# Nanobody mutations against a Flavobacteriaceae sorting domain protein

The target is a secretion system C-terminal sorting domain-containing protein from Flavobacteriaceae.

Target sequence: MFVLNNGAVTDIVIDGTNLGTADNTIAGFSYYPNPTTGVLNLRSVDNIENVSIYNLLGQRVMDSRVDATSSQLDVSALSPGTYLMKVSVNGQIGTYKVLKD

Starting nanobody, numbered sequentially: EVQLQASGGGFVQPGGSLRLSCAASGSTFSDTPWGWFRQAPGKEREFVSAIDTDYYNKSYYADSVKGRFTISRDNSKNTVYLQMNSLRAEDTATYYCAPRFAGLFPSDYKYWGQGTQVTVSS

Computed backbone of the complex, before any changes:
Amino acid sequence: MFVLNNGAVTDIVIDGTNLGTADNTIAGFSYYPNPTTGVLNLRSVDNIENVSIYNLLGQRVMDSRVDATSSQLDVSALSPGTYLMKVSVNGQIGTYKVLKD
Amino acid sequence: EVQLQASGGGFVQPGGSLRLSCAASGSTFSDTPWGWFRQAPGKEREFVSAIDTDYYNKSYYADSVKGRFTISRDNSKNTVYLQMNSLRAEDTATYYCAPRFAGLFPSDYKYWGQGTQVTVSS
């Protein structure tokens, strides 16, 4: 992800709007609380197929088959830090920031 | 929109040091983990290092650079640094900085800027 030296990037914006990759969020999906201290609740209008969580090295620290429209993940074993969660719904992958305290 | 400017590259002899800088604009810098990637000619872009927010205060390194490179950030200047010590010929590459909130792997990013060239040669 980059901004050109003239500041124009059609697909990537770092200010939190239009993040520039392919659409990386899934309509109707939500998760809470964020930050979390140990429990991450997932909810979706459509069936959640799978959820994977990665640390900032890119290592997969959790991989869970959900096959439901809601679930609770136990993330209490994760050390405090920022993680990226990849969620599969209807064959689409969404990526979300998870803050673990 | 945000401008990312990686700088500080150059020519250095083996065993030398360089410090790279990546300055970003925008209000979300302090809430964003940042990373460095590199790409040598004919090779795939690879992860080098990442730093979490100051709140979590964690840094990560690829095994090939651990102990030689140090990542840091200055939120007052919206800048990420990579201190590279004990440089080797294999560190020769173009180095890129990127935020780590929308993707993890190089393939998750559609576009990369110009980067900064580091050349380690005797």

All structures and outcomes here are computed predictions, untested by experiment.

## 1. Positions 52 and 101

The binder's D52, in CDR2, rests against target L56 and hydrogen-bonds to T82, while F101, in CDR3, grazes target L84 and K97. Are D to H at position 52 and F to I at position 101 likely to strengthen binding?

No, they probably weaken it greatly. The model cannot place this design reliably, perhaps because histidine cannot reproduce aspartate's hydrogen bonds. The starting design remains the parent.

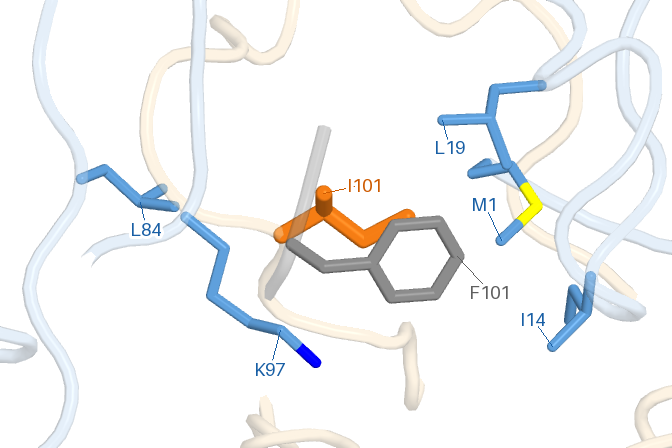
F to I at position 101 on the parent's pose, near target L84 and K97, with the old side chain gray, the new one orange and target residues blue. In every panel, a dashed line is a polar contact in that particular model; the text follows the consensus of the predictions, so the two can differ.

## 2. Positions 31 and 101

The backbone of binder D31, in CDR1, hydrogen-bonds to target K97, which F101 brushes along with L84. Do D to S at position 31 and F to W at position 101 hurt predicted binding?

No, it is essentially unchanged, and the parent stays. Serine keeps the bond, which needs only backbone, and tryptophan touches the target as lightly as phenylalanine.

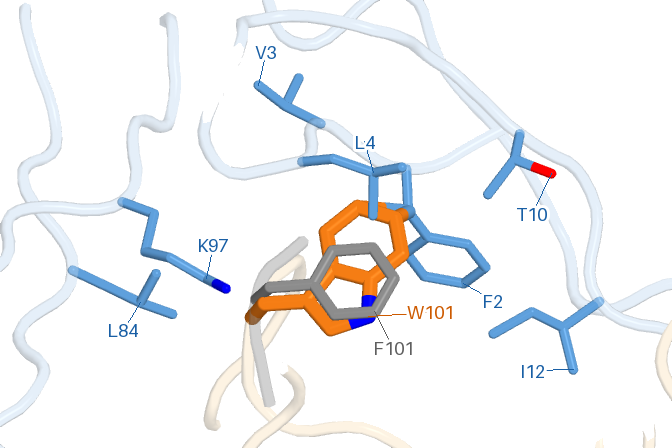
F to W at position 101, near target L84 and K97.

## 3. Positions 33 and 108

Binder P33 lies against target L56 and T82, and D108 forms a salt bridge with target K86. Is modelled binding diminished by P to N at position 33 with D to S at position 108?

Yes, sharply, and no dependable pose emerges. Losing proline's rigid, nonpolar ring or aspartate's charge could be responsible.

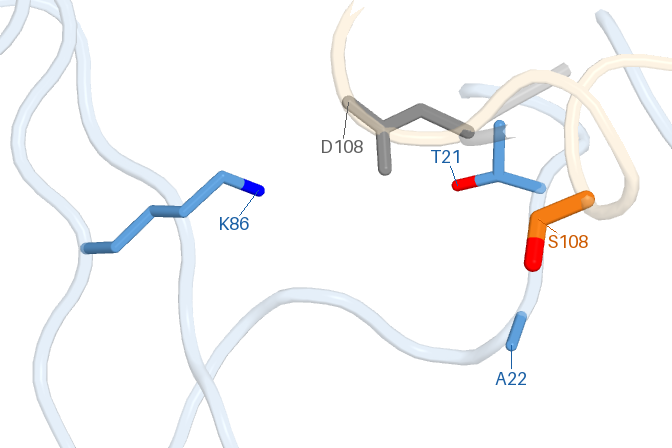
D to S at position 108 on the parent's pose, near target K86.

## 4. Positions 52 and 55

Binder D52 bonds to target T82, and Y55 skims target D101. Should D to A at position 52 with Y to R at position 55 be considered a downgrade?

Yes, a large predicted downgrade, with the binder's placement uncertain. Alanine cannot form side-chain hydrogen bonds, a plausible cause, though its effect is not isolated.

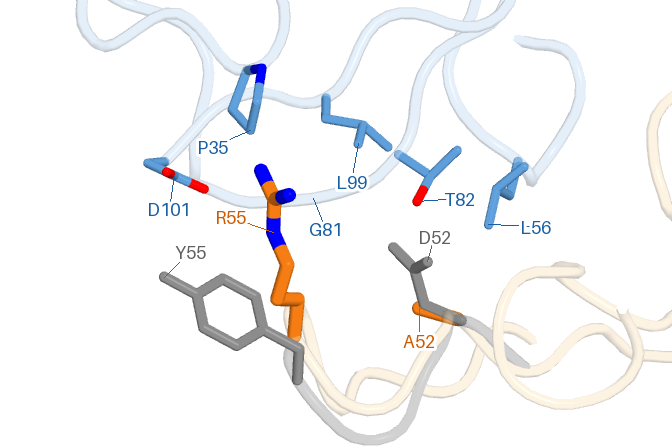
D to A at position 52 and Y to R at position 55 on the parent's pose, near target T82 and D101.

## 5. Positions 33 and 111

Binder P33 contacts target L56 and T82, while Y111 only grazes target M1 and F2. Are P to Y at position 33 and Y to F at position 111 likely to improve binding?

No, they probably make it much weaker, and the model finds no convincing arrangement. Both replacements of P33 accompany steep declines, suggesting that this spot suits a compact ring.

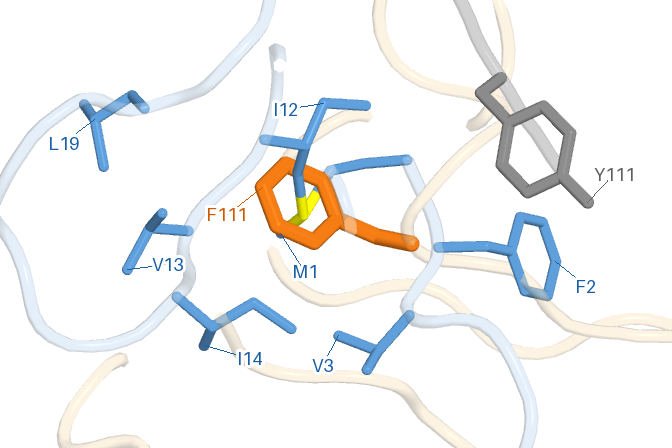
Y to F at position 111 on the parent's pose, near target M1 and F2.

## 6. Positions 58 and 102

Binder K58 hydrogen-bonds to target S79 and the P80 backbone, and A102 lightly touches target N24 and T95. Do K to F at position 58 and A to M at position 102 hurt binding?

Yes, badly, in the prediction, and the pose is unreliable. Phenylalanine lacks lysine's hydrogen-bond donor, and methionine may crowd its surroundings.

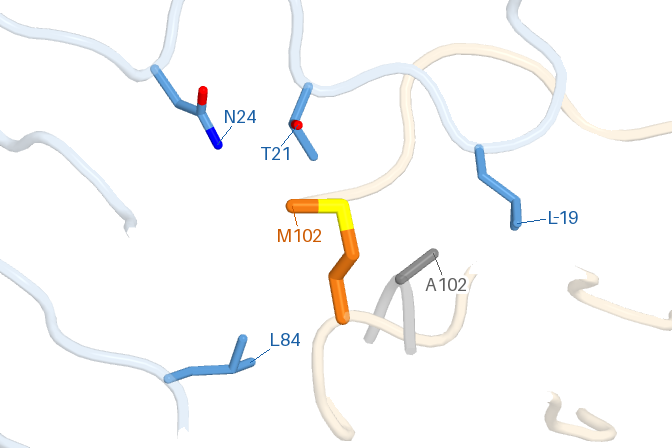
A to M at position 102, near target N24 and L84.

## 7. Positions 52 and 111

Binder D52 nestles against target L56 and T82, and Y111 brushes target M1 and F2. Is expected binding diminished by D to G at position 52 with Y to L at position 111?

Yes, greatly, with no trustworthy placement. Glycine removes the side chain that meets T82 and may also loosen CDR2.

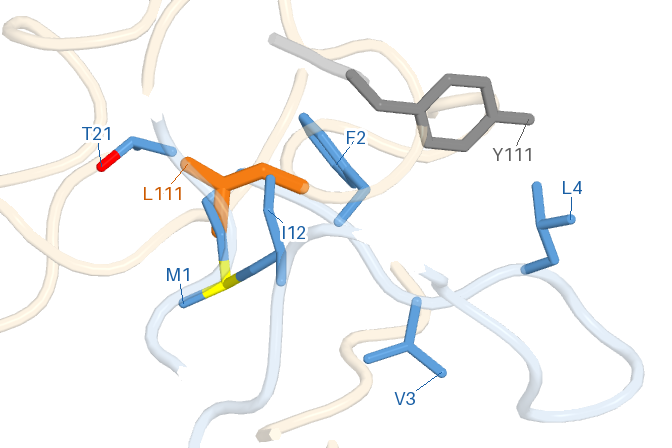
Y to L at position 111 on the parent's pose, near target M1 and F2.

## 8. Positions 50 and 52

Binder A50 just reaches target L56, beside D52 and its bonds to T82. Is A to V at position 50 with D to R at position 52 a step down from the parent?

Yes, a steep one in the model, which cannot settle on a pose. Long, positive arginine is probably a poor substitute for a short hydrogen-bond acceptor, and valine adds bulk nearby.

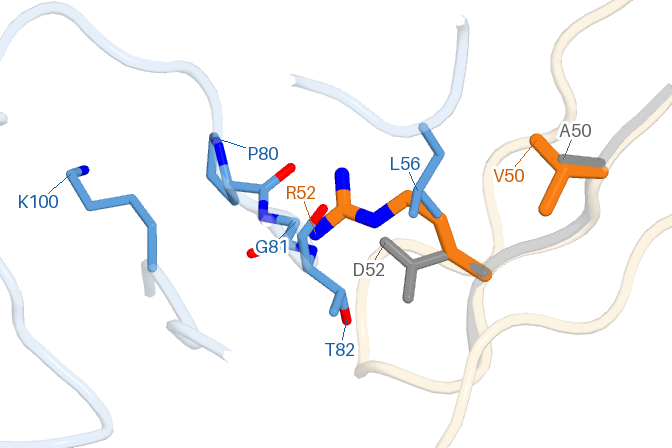
D to R at position 52 and A to V at position 50 on the parent's pose, near target L56 and T82.

## 9. Positions 55 and 56

Binder Y55 skims target D101. Y56 lies across target P80, G81, L99 and K100, hydrogen-bonding to the K100 backbone and D101. Are Y to F at position 55 and Y to G at position 56 likely to strengthen binding?

No, they probably weaken it severely, leaving the pose unresolved. The likelier cause is glycine, which removes both a broad ring surface and its bonding hydroxyl.

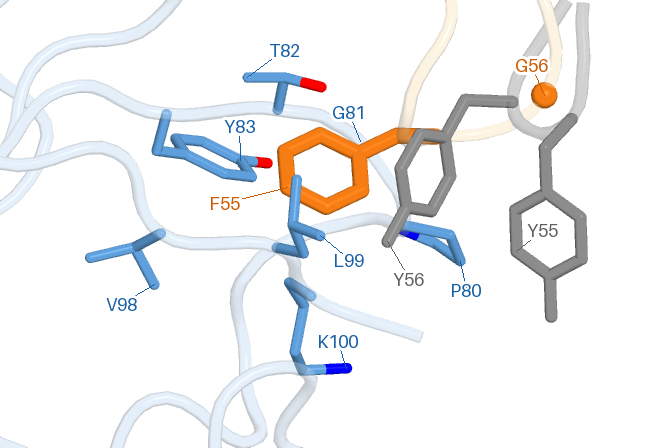
Y to G at position 56 and Y to F at position 55 on the parent's pose, near target P80, L99 and K100.

## 10. Positions 52 and 111

Binder D52 hydrogen-bonds to target T82, including its backbone, and Y111 grazes target M1 and F2. Do D to N at position 52 and Y to I at position 111 harm predicted binding?

Yes, considerably, and no reliable complex results. Asparagine keeps aspartate's shape but trades an acceptor oxygen for a donor group. The pattern at 52 suggests that the carboxylate matters, although every replacement comes with another mutation.

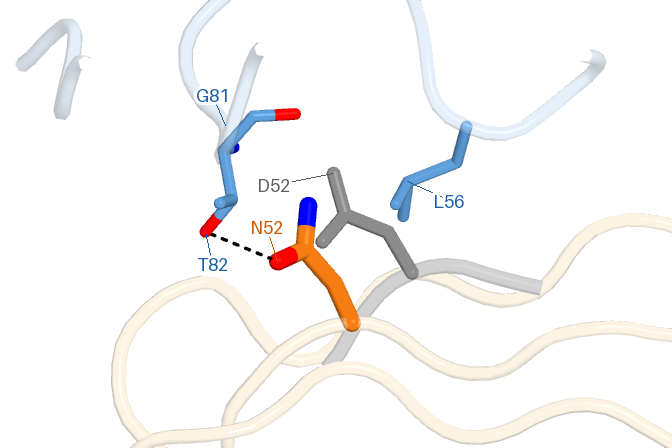
D to N at position 52, near target L56 and T82.

## 11. Positions 104 and 106

Binder L104 sits against target Y54 and L84, while P106 has no lasting target contact. Is modelled binding diminished by L to I at position 104 with P to L at position 106?

No, it is enhanced, and this design becomes the parent. I104 keeps Y54, L106 still makes no consistent contact, and the pose shifts. Binder F101 now presses on target L56 and T82, and R100 gains a hydrogen bond to the target's L57 backbone. Binder F105 leaves Y54, and the D108 salt bridge disappears. The benefit may come indirectly, from reseating CDR3.

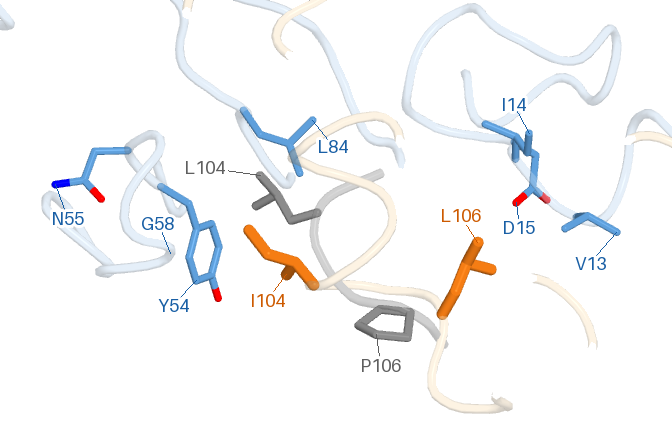
L to I at position 104 and P to L at position 106, near target I14, Y54 and L84.

## 12. Positions 99 and 106

Neither P99 nor L106 of the binder touches the target consistently. Should P to G at position 99 with L to F at position 106 count as a downgrade?

Yes, a large predicted one, with no credible pose. The parent's contacts do not explain it, though glycine may make CDR3 too flexible.

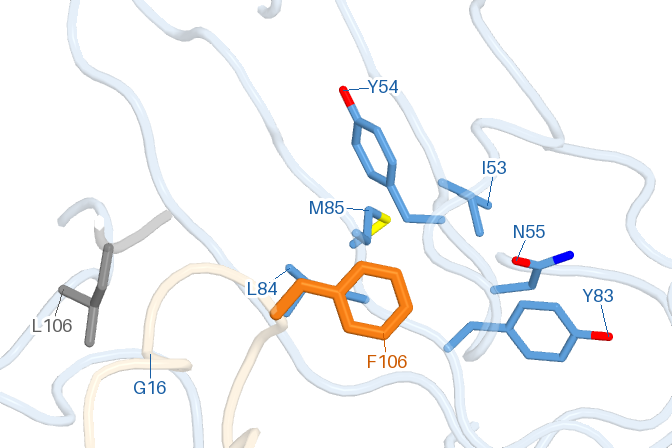
L to F at position 106 on the parent's pose, near target Y54 and L84.

## 13. Positions 56 and 101

Binder Y56 hydrogen-bonds to target K100 and D101, while binder F101 lies against target L56, T82, Y83 and L84. Are Y to F at position 56 and F to L at position 101 likely to tighten binding?

No, they probably weaken it greatly, and the placement is uncertain. Losing the hydroxyl at 56, the aromatic ring at 101, or both could explain this.

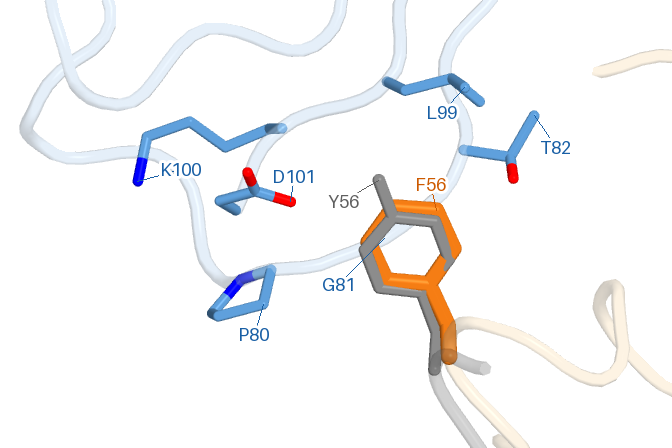
Y to F at position 56, near target K100 and D101.

## 14. Positions 100 and 101

Binder R100 leans on target L56 and hydrogen-bonds to the L56 and L57 backbones. F101 covers target L56, T82, Y83 and L84. Do R to P at position 100 and F to W at position 101 hurt binding?

No, they are predicted to help, and both pass into the new parent. P100 gives up the hydrogen bonds but stays against L56. W101 keeps phenylalanine's contacts and bonds to the target's N55 backbone. As the pose shifts, binder Y55 bonds to target D101, L106 meets target F2, and F105 leaves target T95. Tryptophan brings no evident gain in design 2, so any benefit here may depend on the reshaped loop or on proline stiffening it.

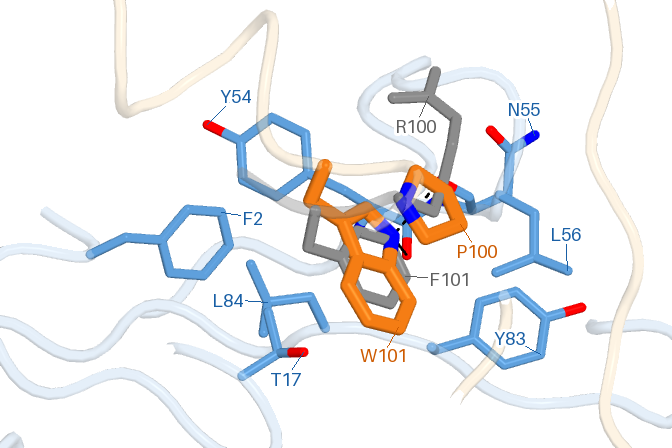
F to W at position 101 and R to P at position 100, near target N55, L56 and L84.

## 15. Positions 53 and 55

Binder T53 grazes target T82, and Y55 touches and hydrogen-bonds to target D101. Is expected binding diminished by T to I at position 53 with Y to R at position 55?

No, it is enhanced, making this design the parent. R55 forms a salt bridge with D101, while I53 brushes target T82 and L99. The pose shifts, bringing binder Y56 against D101 and F105 back to target T95, while Y111 leaves target I14. Charge pairing plausibly helps, and arginine's presence here suggests that losing D52 drives the decline in design 4.

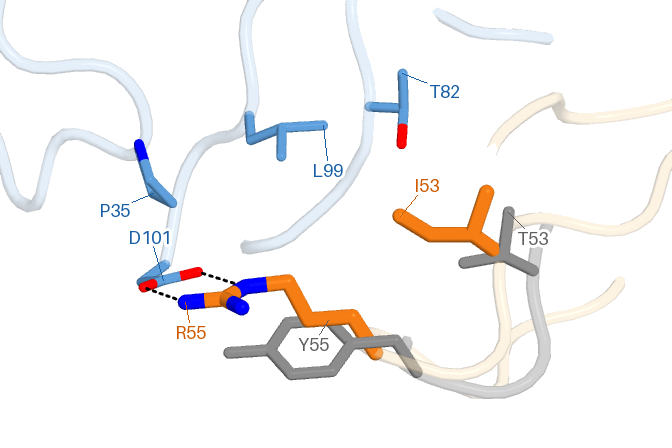
Y to R at position 55 and T to I at position 53, near target T82, L99 and D101.

## 16. Positions 51 and 111

Binder I51 just reaches target L56, and Y111 skims target M1. Is I to E at position 51 with Y to N at position 111 a downgrade?

Yes, a large predicted one, so the parent stays. Neither new residue holds a target contact, the pose shifts, and binder F105 loses target T95. Such small contact losses explain little, but position 51 usually faces a nanobody's core, where a charge could disturb CDR2.

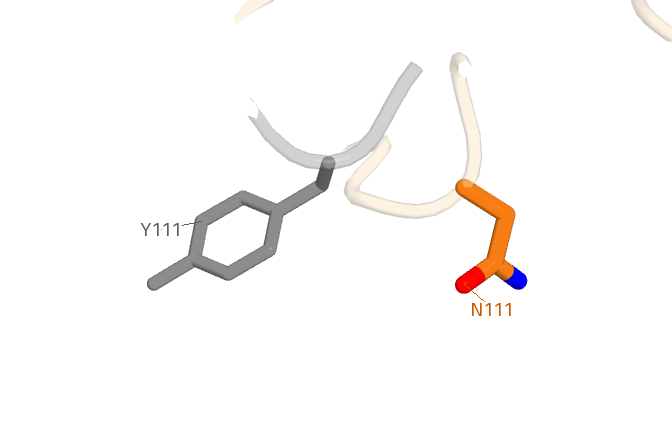
Y to N at position 111, with the parent laid onto the new pose and no target residue close enough to draw.

## What does this target want from a binder?

Design 15 is the best overall, with a confidently modelled interface and predicted binding far better than the start. It combines the mutations of designs 11, 14 and 15.

Final sequence: EVQLQASGGGFVQPGGSLRLSCAASGSTFSDTPWGWFRQAPGKEREFVSAIDIDRYNKSYYADSVKGRFTISRDNSKNTVYLQMNSLRAEDTATYYCAPPWAGIFLSDYKYWGQGTQVTVSS

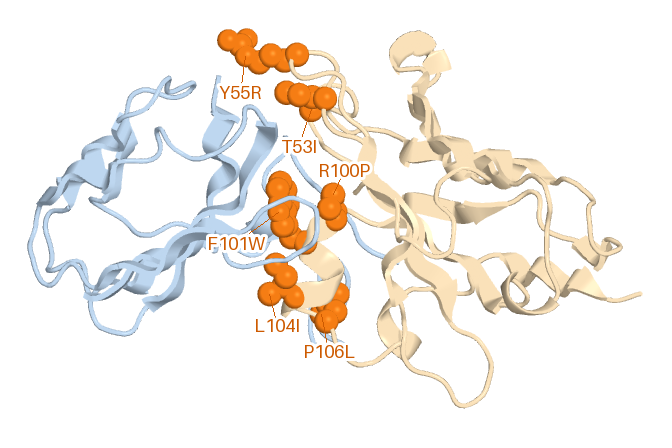
The final complex, with the target pale blue, the binder pale orange and the mutated side chains as orange spheres.

The predictions favor nonpolar cover for the target's L56 and L57 loop, supplied by binder P33, F47, Y60 and P100. They favor a large aromatic at binder position 101, where tryptophan spans target L56, T82 to L84 and K97 and bonds to the N55 backbone. Beside it, hydrophobic I104, F105 and L106 meet target Y54, L84 and T95, and I14, respectively.

In CDR2, they favor aspartate at 52 for target T82, arginine at 55 for target D101, tyrosine at 56 for target P80, G81 and L99 to D101, and lysine at 58 for the P80 backbone. Binder position 31 bonds to target K97 through its backbone and tolerates serine.

They disfavor replacing binder D52, Y56 or P33, and more tentatively K58, P99 or Y111, or placing a charge at 51. Because every mutation is tested in a pair, these preferences remain inferences.